The target is the TrfB transcriptional repressor protein domain-containing protein from Variovorax, possibly represented here by a single domain.

Target sequence: MTRSEFNALSKRARLRATLSRDAAYMVLVGGVRPGIAAREVGTTPQALTNTLRKLRDAMKESTAHSRTHAAADHHVGS

Starting nanobody binder, numbered sequentially along the chain: QVQLQESGGGLVQPGGSLRLSCAASGFTGKINAMGWFRQAPGKEREFVAASNTFLGRTNYADSVKGRFTISTDNAKNTVYLQMNSLNSGDTAVYYCAATSRIIARTDRPERYDYWGQGTQVTVSS

The two are predicted to dock like this:
């Protein structure tokens, strides 16, 4: 996931600037293991799991919206 | 080969200002954090300021907050430290540090893989 993709998902999920958002960024953009990311920023594993769930739910909403436009929008994973 | 080159150190009067620069070269990946540490004679190296470019965060030691400003030019892999209102307690060798690892805590010297040779900052009347 790119930085721009994460920022868009974070806005759609209405995430605030928190330690758990920083940890989710490390996981989804940086590929850091969730337990390491939570410890590194100083949040709990449960707060990170809840944040990742909110982002996953926002991603499902984006995917459901995109099924009517599937030919027009391709994500480039990196 | 990775190199960090500091510049901008020198002699300055109390209340004066200096701007340090550190240019990184030879990295094969992205630089995810750059920071400044300092060491006065007979003291342990201490954290000054860092930019976590991966998270988009800056961090400052309490002793320099409001006086020092860190900034970066990510396209040039360069970090700057603007030092204002300098006093004798700021006299030290200032070291630039960098890492390509993804980290959150930037105030720990063991988080950094590469270090510059240091630049002397001397504050005296």

All structures and binding effects described here are computed predictions that would need testing by experiment.

In round 1, mutating the binder from I to P at position 102 will likely enhance its engagement with the target. In CDR3, I102 rests against target M26, G30 and V32, and proline keeps G30 and V32. Binder F54 gains a backbone hydrogen bond to target Y25, and binder R111 settles against target E40, while binder F54, L55 and A104 lose contact with target V29, D22 and V41, respectively. Proline restricts the backbone, so the benefit may come from a better-organized loop. This variant becomes the reference, the design on which further mutations are made.

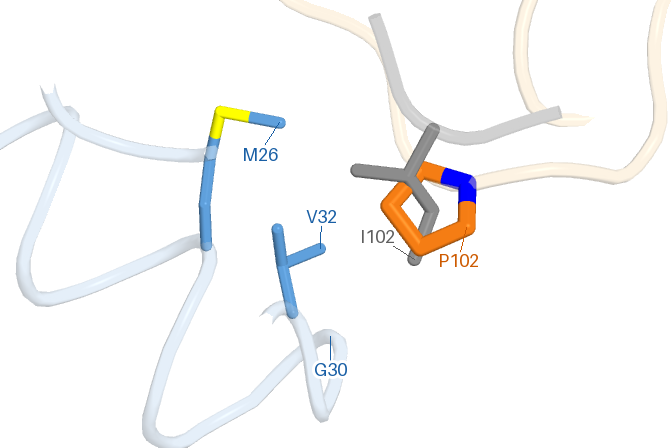
I to P at position 102, with the old side chain in gray, the new one in orange and target M26, G30 and V32 in blue. Throughout, dashed lines are the polar contacts of just the one model drawn; only those that persist from model to model count as bonds in the text.

Round 2 combines F to Y at position 54, G to N at position 56 and R to Y at position 105, and predicted binding strength is far lower than for the reference. In CDR2, F54 lies against target Y25, M26 and G30 and makes backbone hydrogen bonds to R3 and Y25, while binder G56 only grazes target R3. In CDR3, R105 meets target E40 through packing and a backbone hydrogen bond. The variant cannot be placed reliably on the target. An added hydroxyl may suit the largely nonpolar surroundings of F54 poorly, but no mutation is tested alone.

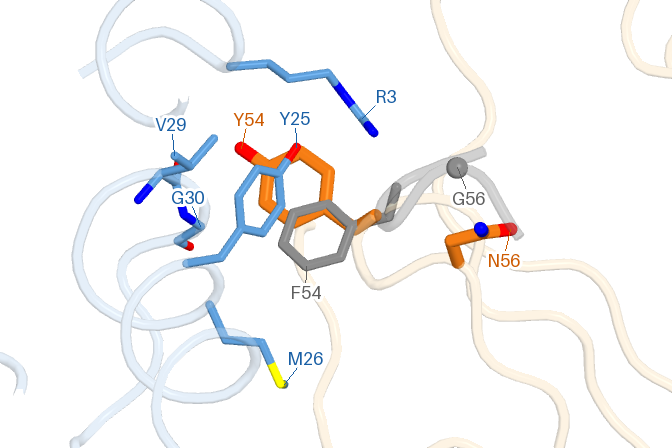
F to Y at position 54 and G to N at position 56, with target R3, Y25, M26, V29 and G30.

With T to S at position 53 in round 3, the binder likely ranks alongside the reference. Both residues make the same backbone hydrogen bond from CDR2 to target R3, which suggests that the threonine methyl group adds little. The reference keeps T53.

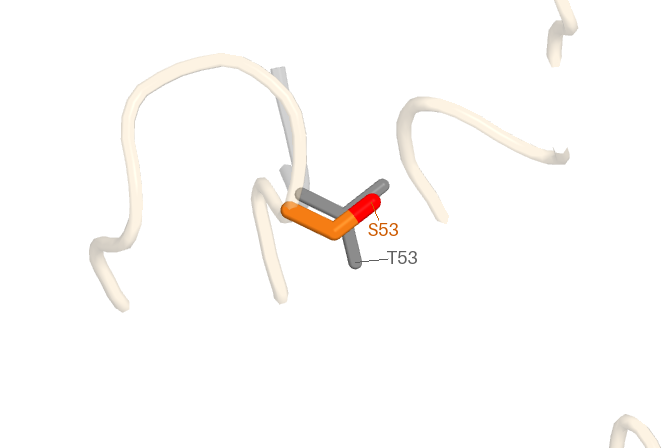
T to S at position 53, with no target residue near enough to be drawn.

If the binder takes on P to F at position 102, A to S at position 104 and R to N at position 111 in round 4, its engagement will likely be severely impaired. In the reference, P102 touches target G30 and V32, while binder A104 and R111 lie against target E40, adding a backbone hydrogen bond and a salt bridge, respectively. No dependable binding geometry emerges for the variant. Neutral asparagine cannot form that salt bridge and phenylalanine may crowd the loop, although these effects cannot be separated.

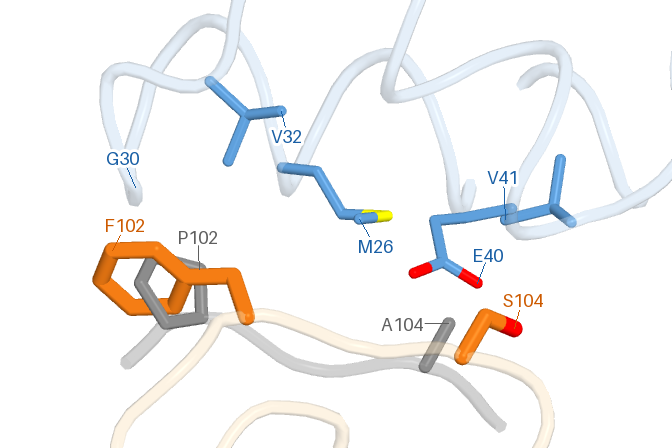
P to F at position 102 and A to S at position 104, with target M26, G30, V32, E40 and V41.

In round 5, predicted binding strength for the variant with L to F at position 55 is higher than for the reference. This CDR2 leucine contacts only target Y25, whereas phenylalanine spans D22, Y25 and M26. The broad, flat ring probably covers this face of the target helix more fully, apparently outweighing a lost contact between binder P102 and target G30. The reference now carries F55 and P102.

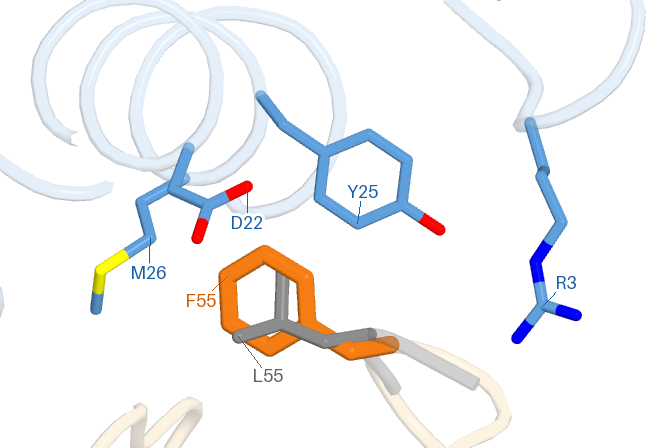
L to F at position 55, with target R3, D22, Y25 and M26.

With F to I at position 54, P to V at position 102 and R to Y at position 111 in round 6, the binder likely ranks far below the reference. In the current reference, F54 nestles among target Y25, M26, V29 and G30, binder P102 touches target V32, and binder R111 pairs with target E40. The variant's placement is uncertain. It gives up an aromatic ring, a backbone constraint and a positive charge together, and any of these losses could contribute.

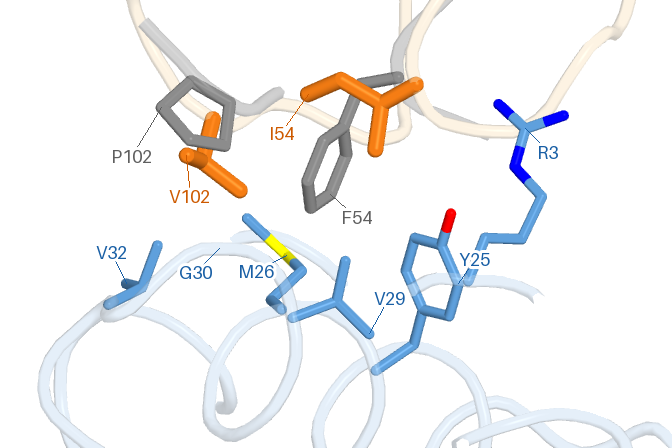
F to I at position 54 and P to V at position 102, laid onto the reference pose beside target R3, Y25, M26, V29, G30 and V32.

If round 7 gives the binder F to G at position 54, G to W at position 56 and R to Y at position 105, its engagement will likely be greatly weakened. Glycine removes the ring that covers target Y25, M26, V29 and G30, and tryptophan adds bulk where the binder skims target R3. The variant has no well-defined bound arrangement, so the fate of the backbone hydrogen bond from binder position 105 to target E40 is unknown. Lost packing and crowding in CDR2 are both plausible causes.

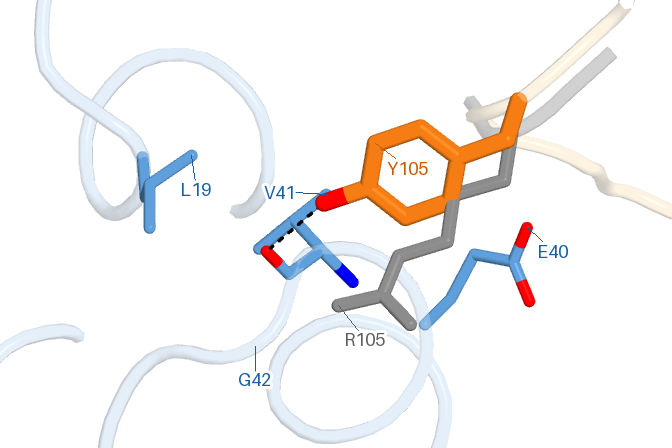
R to Y at position 105, with target L19, E40, V41 and G42.

Round 8 combines T to S at position 53, F to L at position 55 and P to Y at position 102, and computed binding strength is much lower than for the reference. Binder S53 keeps the backbone hydrogen bond to target R3. Binder L55 retains target Y25 but loses D22 and M26, while binder Y102 reaches target G30 as well as V32. Reversing round 5 probably explains part of the drop. Replacing proline may cost more despite the added contact, but the contacts alone do not account for so large an effect.

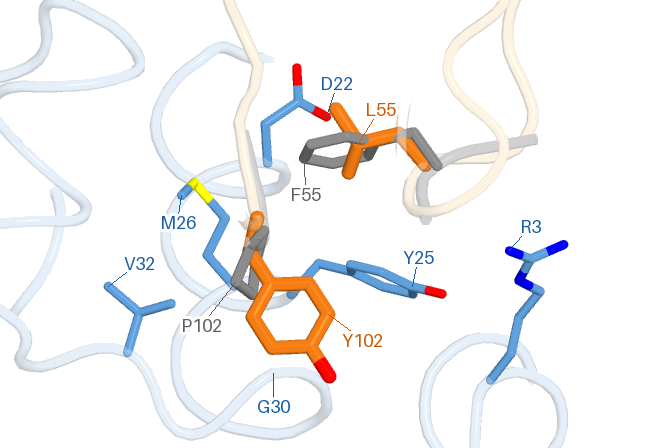
F to L at position 55 and P to Y at position 102, with target R3, D22, Y25, M26, G30 and V32.

With F to K at position 54, I to M at position 103 and A to L at position 104 in round 9, the binder is expected to rank far below the reference. Lysine brings a charge to the largely nonpolar site occupied by binder F54. Binder I103 only brushes target M26 and E40, whereas binder A104 makes a backbone hydrogen bond to E40, a close approach that leucine might hinder. These explanations are tentative because the modelled complex is unreliable.

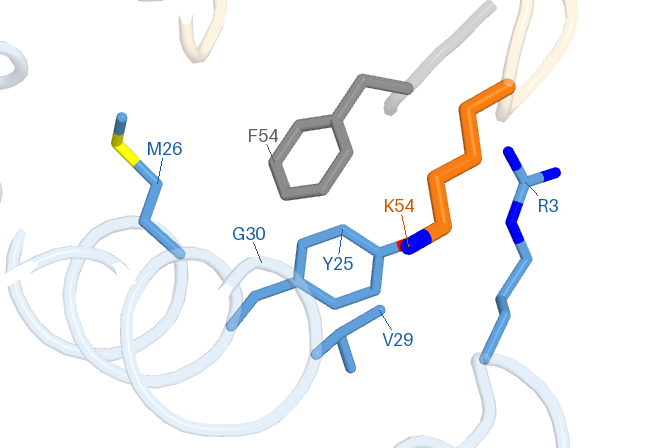
F to K at position 54, laid onto the reference pose beside target R3, Y25, M26, V29 and G30.

If the binder takes on F to L at position 54, R to K at position 105 and R to Y at position 111 in round 10, its engagement will likely be strongly impaired. The mutations alter both the ring lying against target Y25, M26, V29 and G30 and the arginines that hold target E40. New contacts cannot be assigned with confidence. Keeping a hydrophobic residue at binder position 54 and a positive one at 105 appears insufficient in a variant that also lacks the R111 salt bridge.

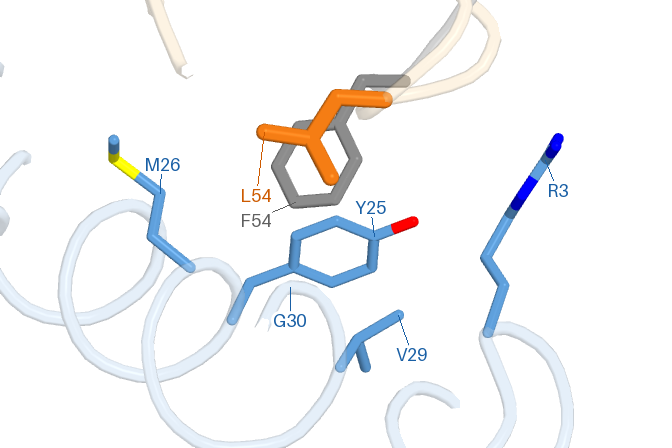
F to L at position 54, with target R3, Y25, M26, V29 and G30.

Round 11 combines N to K at position 32, R to L at position 108 and P to E at position 109, and predicted binding strength is higher than for the reference. Position 32 lies in CDR1 and the others in CDR3, and none contacts the target consistently before or after mutation. Elsewhere, binder P102 regains contact with target G30, and binder R105 comes to rest against target E40. An indirect effect on loop shape is possible, but the contacts do not reveal which mutation matters. All three are carried into the reference.

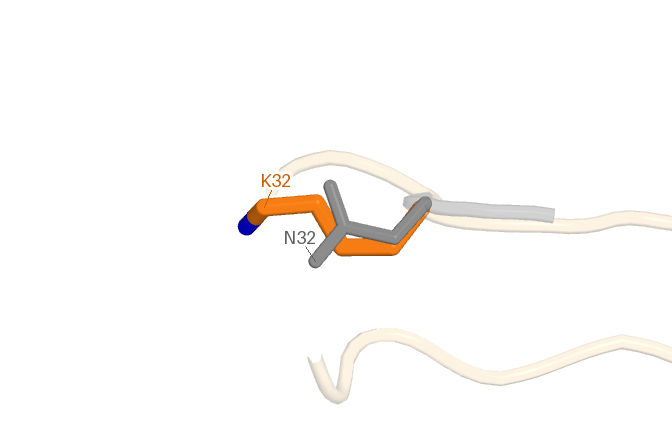
N to K at position 32, with no target residue near enough to be drawn.

With F to L at position 55, P to Y at position 102 and A to S at position 104 in round 12, the binder likely ranks far below the reference. The original residues contact target D22, Y25 and M26, target G30 and V32, and target E40, respectively, and the variant finds no convincing orientation. It shares L55 and Y102 with round 8, which casts suspicion on that pair and leaves the effect of serine unresolved.

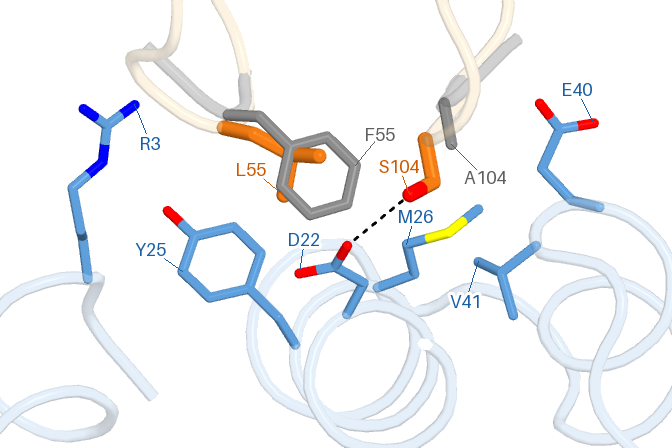
A to S at position 104 and F to L at position 55, with target R3, D22, Y25, M26, E40 and V41.

If round 13 gives the binder F to Y at position 55, I to M at position 103 and R to G at position 105, its engagement will likely be sharply reduced. Tyrosine adds a hydroxyl to the ring covering target D22, Y25 and M26, and methionine replaces a residue with only marginal contact. Glycine strips the side chain from a residue lying against target E40 and may loosen CDR3. The variant's position on the target is too uncertain to distinguish these effects.

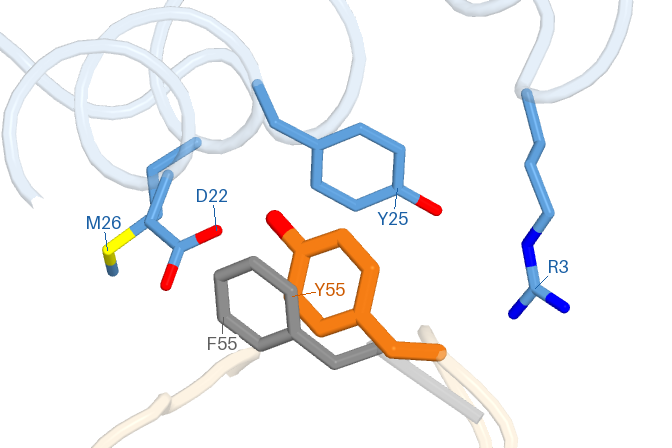
F to Y at position 55, laid onto the reference pose beside target R3, D22, Y25 and M26.

In round 14, modelled binding strength for the variant with R to H at position 111 is lower than for the reference. Arginine provides packing and a salt bridge to target E40, whereas histidine offers only a hydrogen bond, and binder R105 also loses its packing against E40. Histidine is shorter and mostly uncharged at neutral pH, which suggests that reach and positive charge matter here. The reference keeps R111.

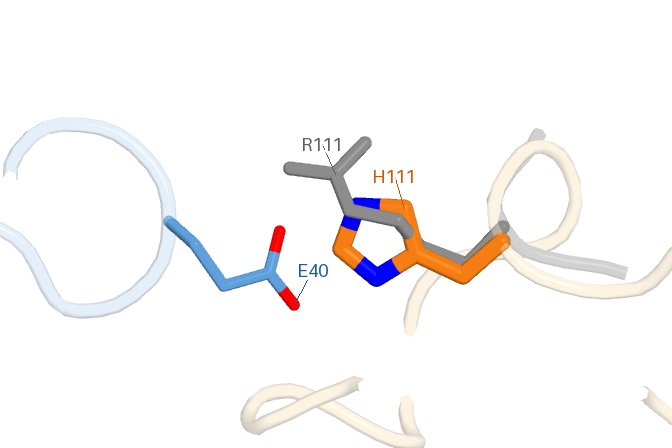
R to H at position 111, with target E40.

With R to K at position 57 in round 15, the binder likely ranks below the reference. In CDR2, R57 forms a salt bridge with target D22, which lysine scarcely reaches. Because the charge is unchanged, the difference probably lies in the greater length of arginine and its guanidinium group, which pairs well with a carboxylate. The reference keeps R57.

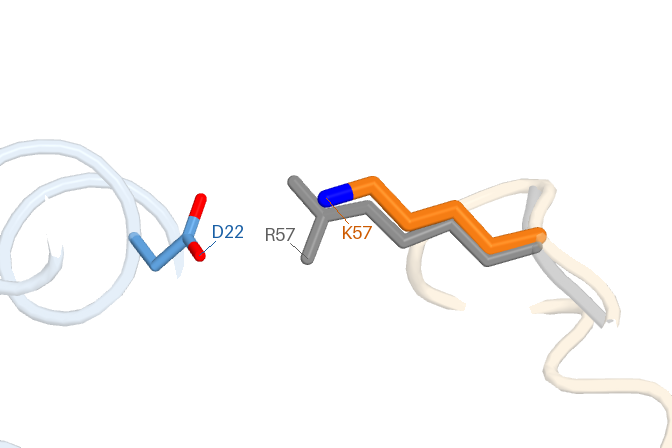
R to K at position 57, with target D22.

If the binder takes on P to A at position 102 in round 16, its engagement will likely be preserved. Proline sits against target G30 and V32, whereas alanine only skims M26 and V32, and binder R105 loses its packing against target E40. The thinner contacts do not explain the similar outcome. Together with round 1, the result suggests that compactness may matter more here than the rigidity of proline. The reference keeps P102.

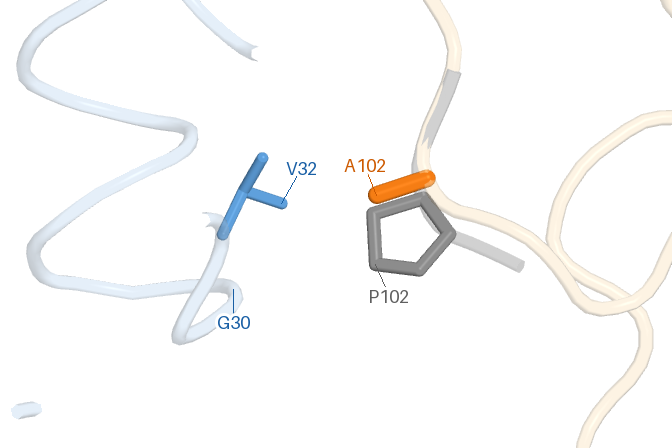
P to A at position 102, with target G30 and V32.

The best design overall is the reference from round 11, which differs from the start by K32, F55, P102, L108 and E109. It is predicted to bind far better than the starting nanobody, and its interface is modelled with confidence.

Final sequence: QVQLQESGGGLVQPGGSLRLSCAASGFTGKIKAMGWFRQAPGKEREFVAASNTFFGRTNYADSVKGRFTISTDNAKNTVYLQMNSLNSGDTAVYYCAATSRPIARTDLEERYDYWGQGTQVTVSS

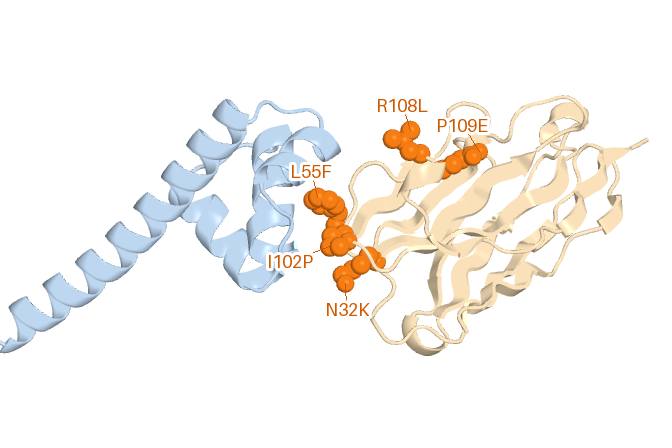
The whole final complex, with the target in pale blue, the binder in pale orange and side chains that differ from the start as orange spheres.

The predictions favor a binder that covers a largely nonpolar patch on this target and pairs arginines with the nearby acidic residues. In CDR2, this means F54 against target Y25, M26, V29 and G30, phenylalanine over leucine at position 55 against target D22, Y25 and M26, and R57 bridging to target D22. Backbone hydrogen bonds from binder positions 53 and 54 hold target R3, with threonine or serine serving at 53. In CDR3, the predictions favor a compact proline or alanine at position 102 near target V32, and R111 bridging to target E40, supported by backbone hydrogen bonds from binder A104 and R105. Binder K32, L108 and E109 are favored as a set, despite lacking steady target contacts.

The predictions argue against lysine at binder position 57 and histidine at 111. They also suggest caution in replacing F54, A104 or R105, or placing an aromatic residue at 102, although those mutations appear only in combinations and their individual costs are unknown.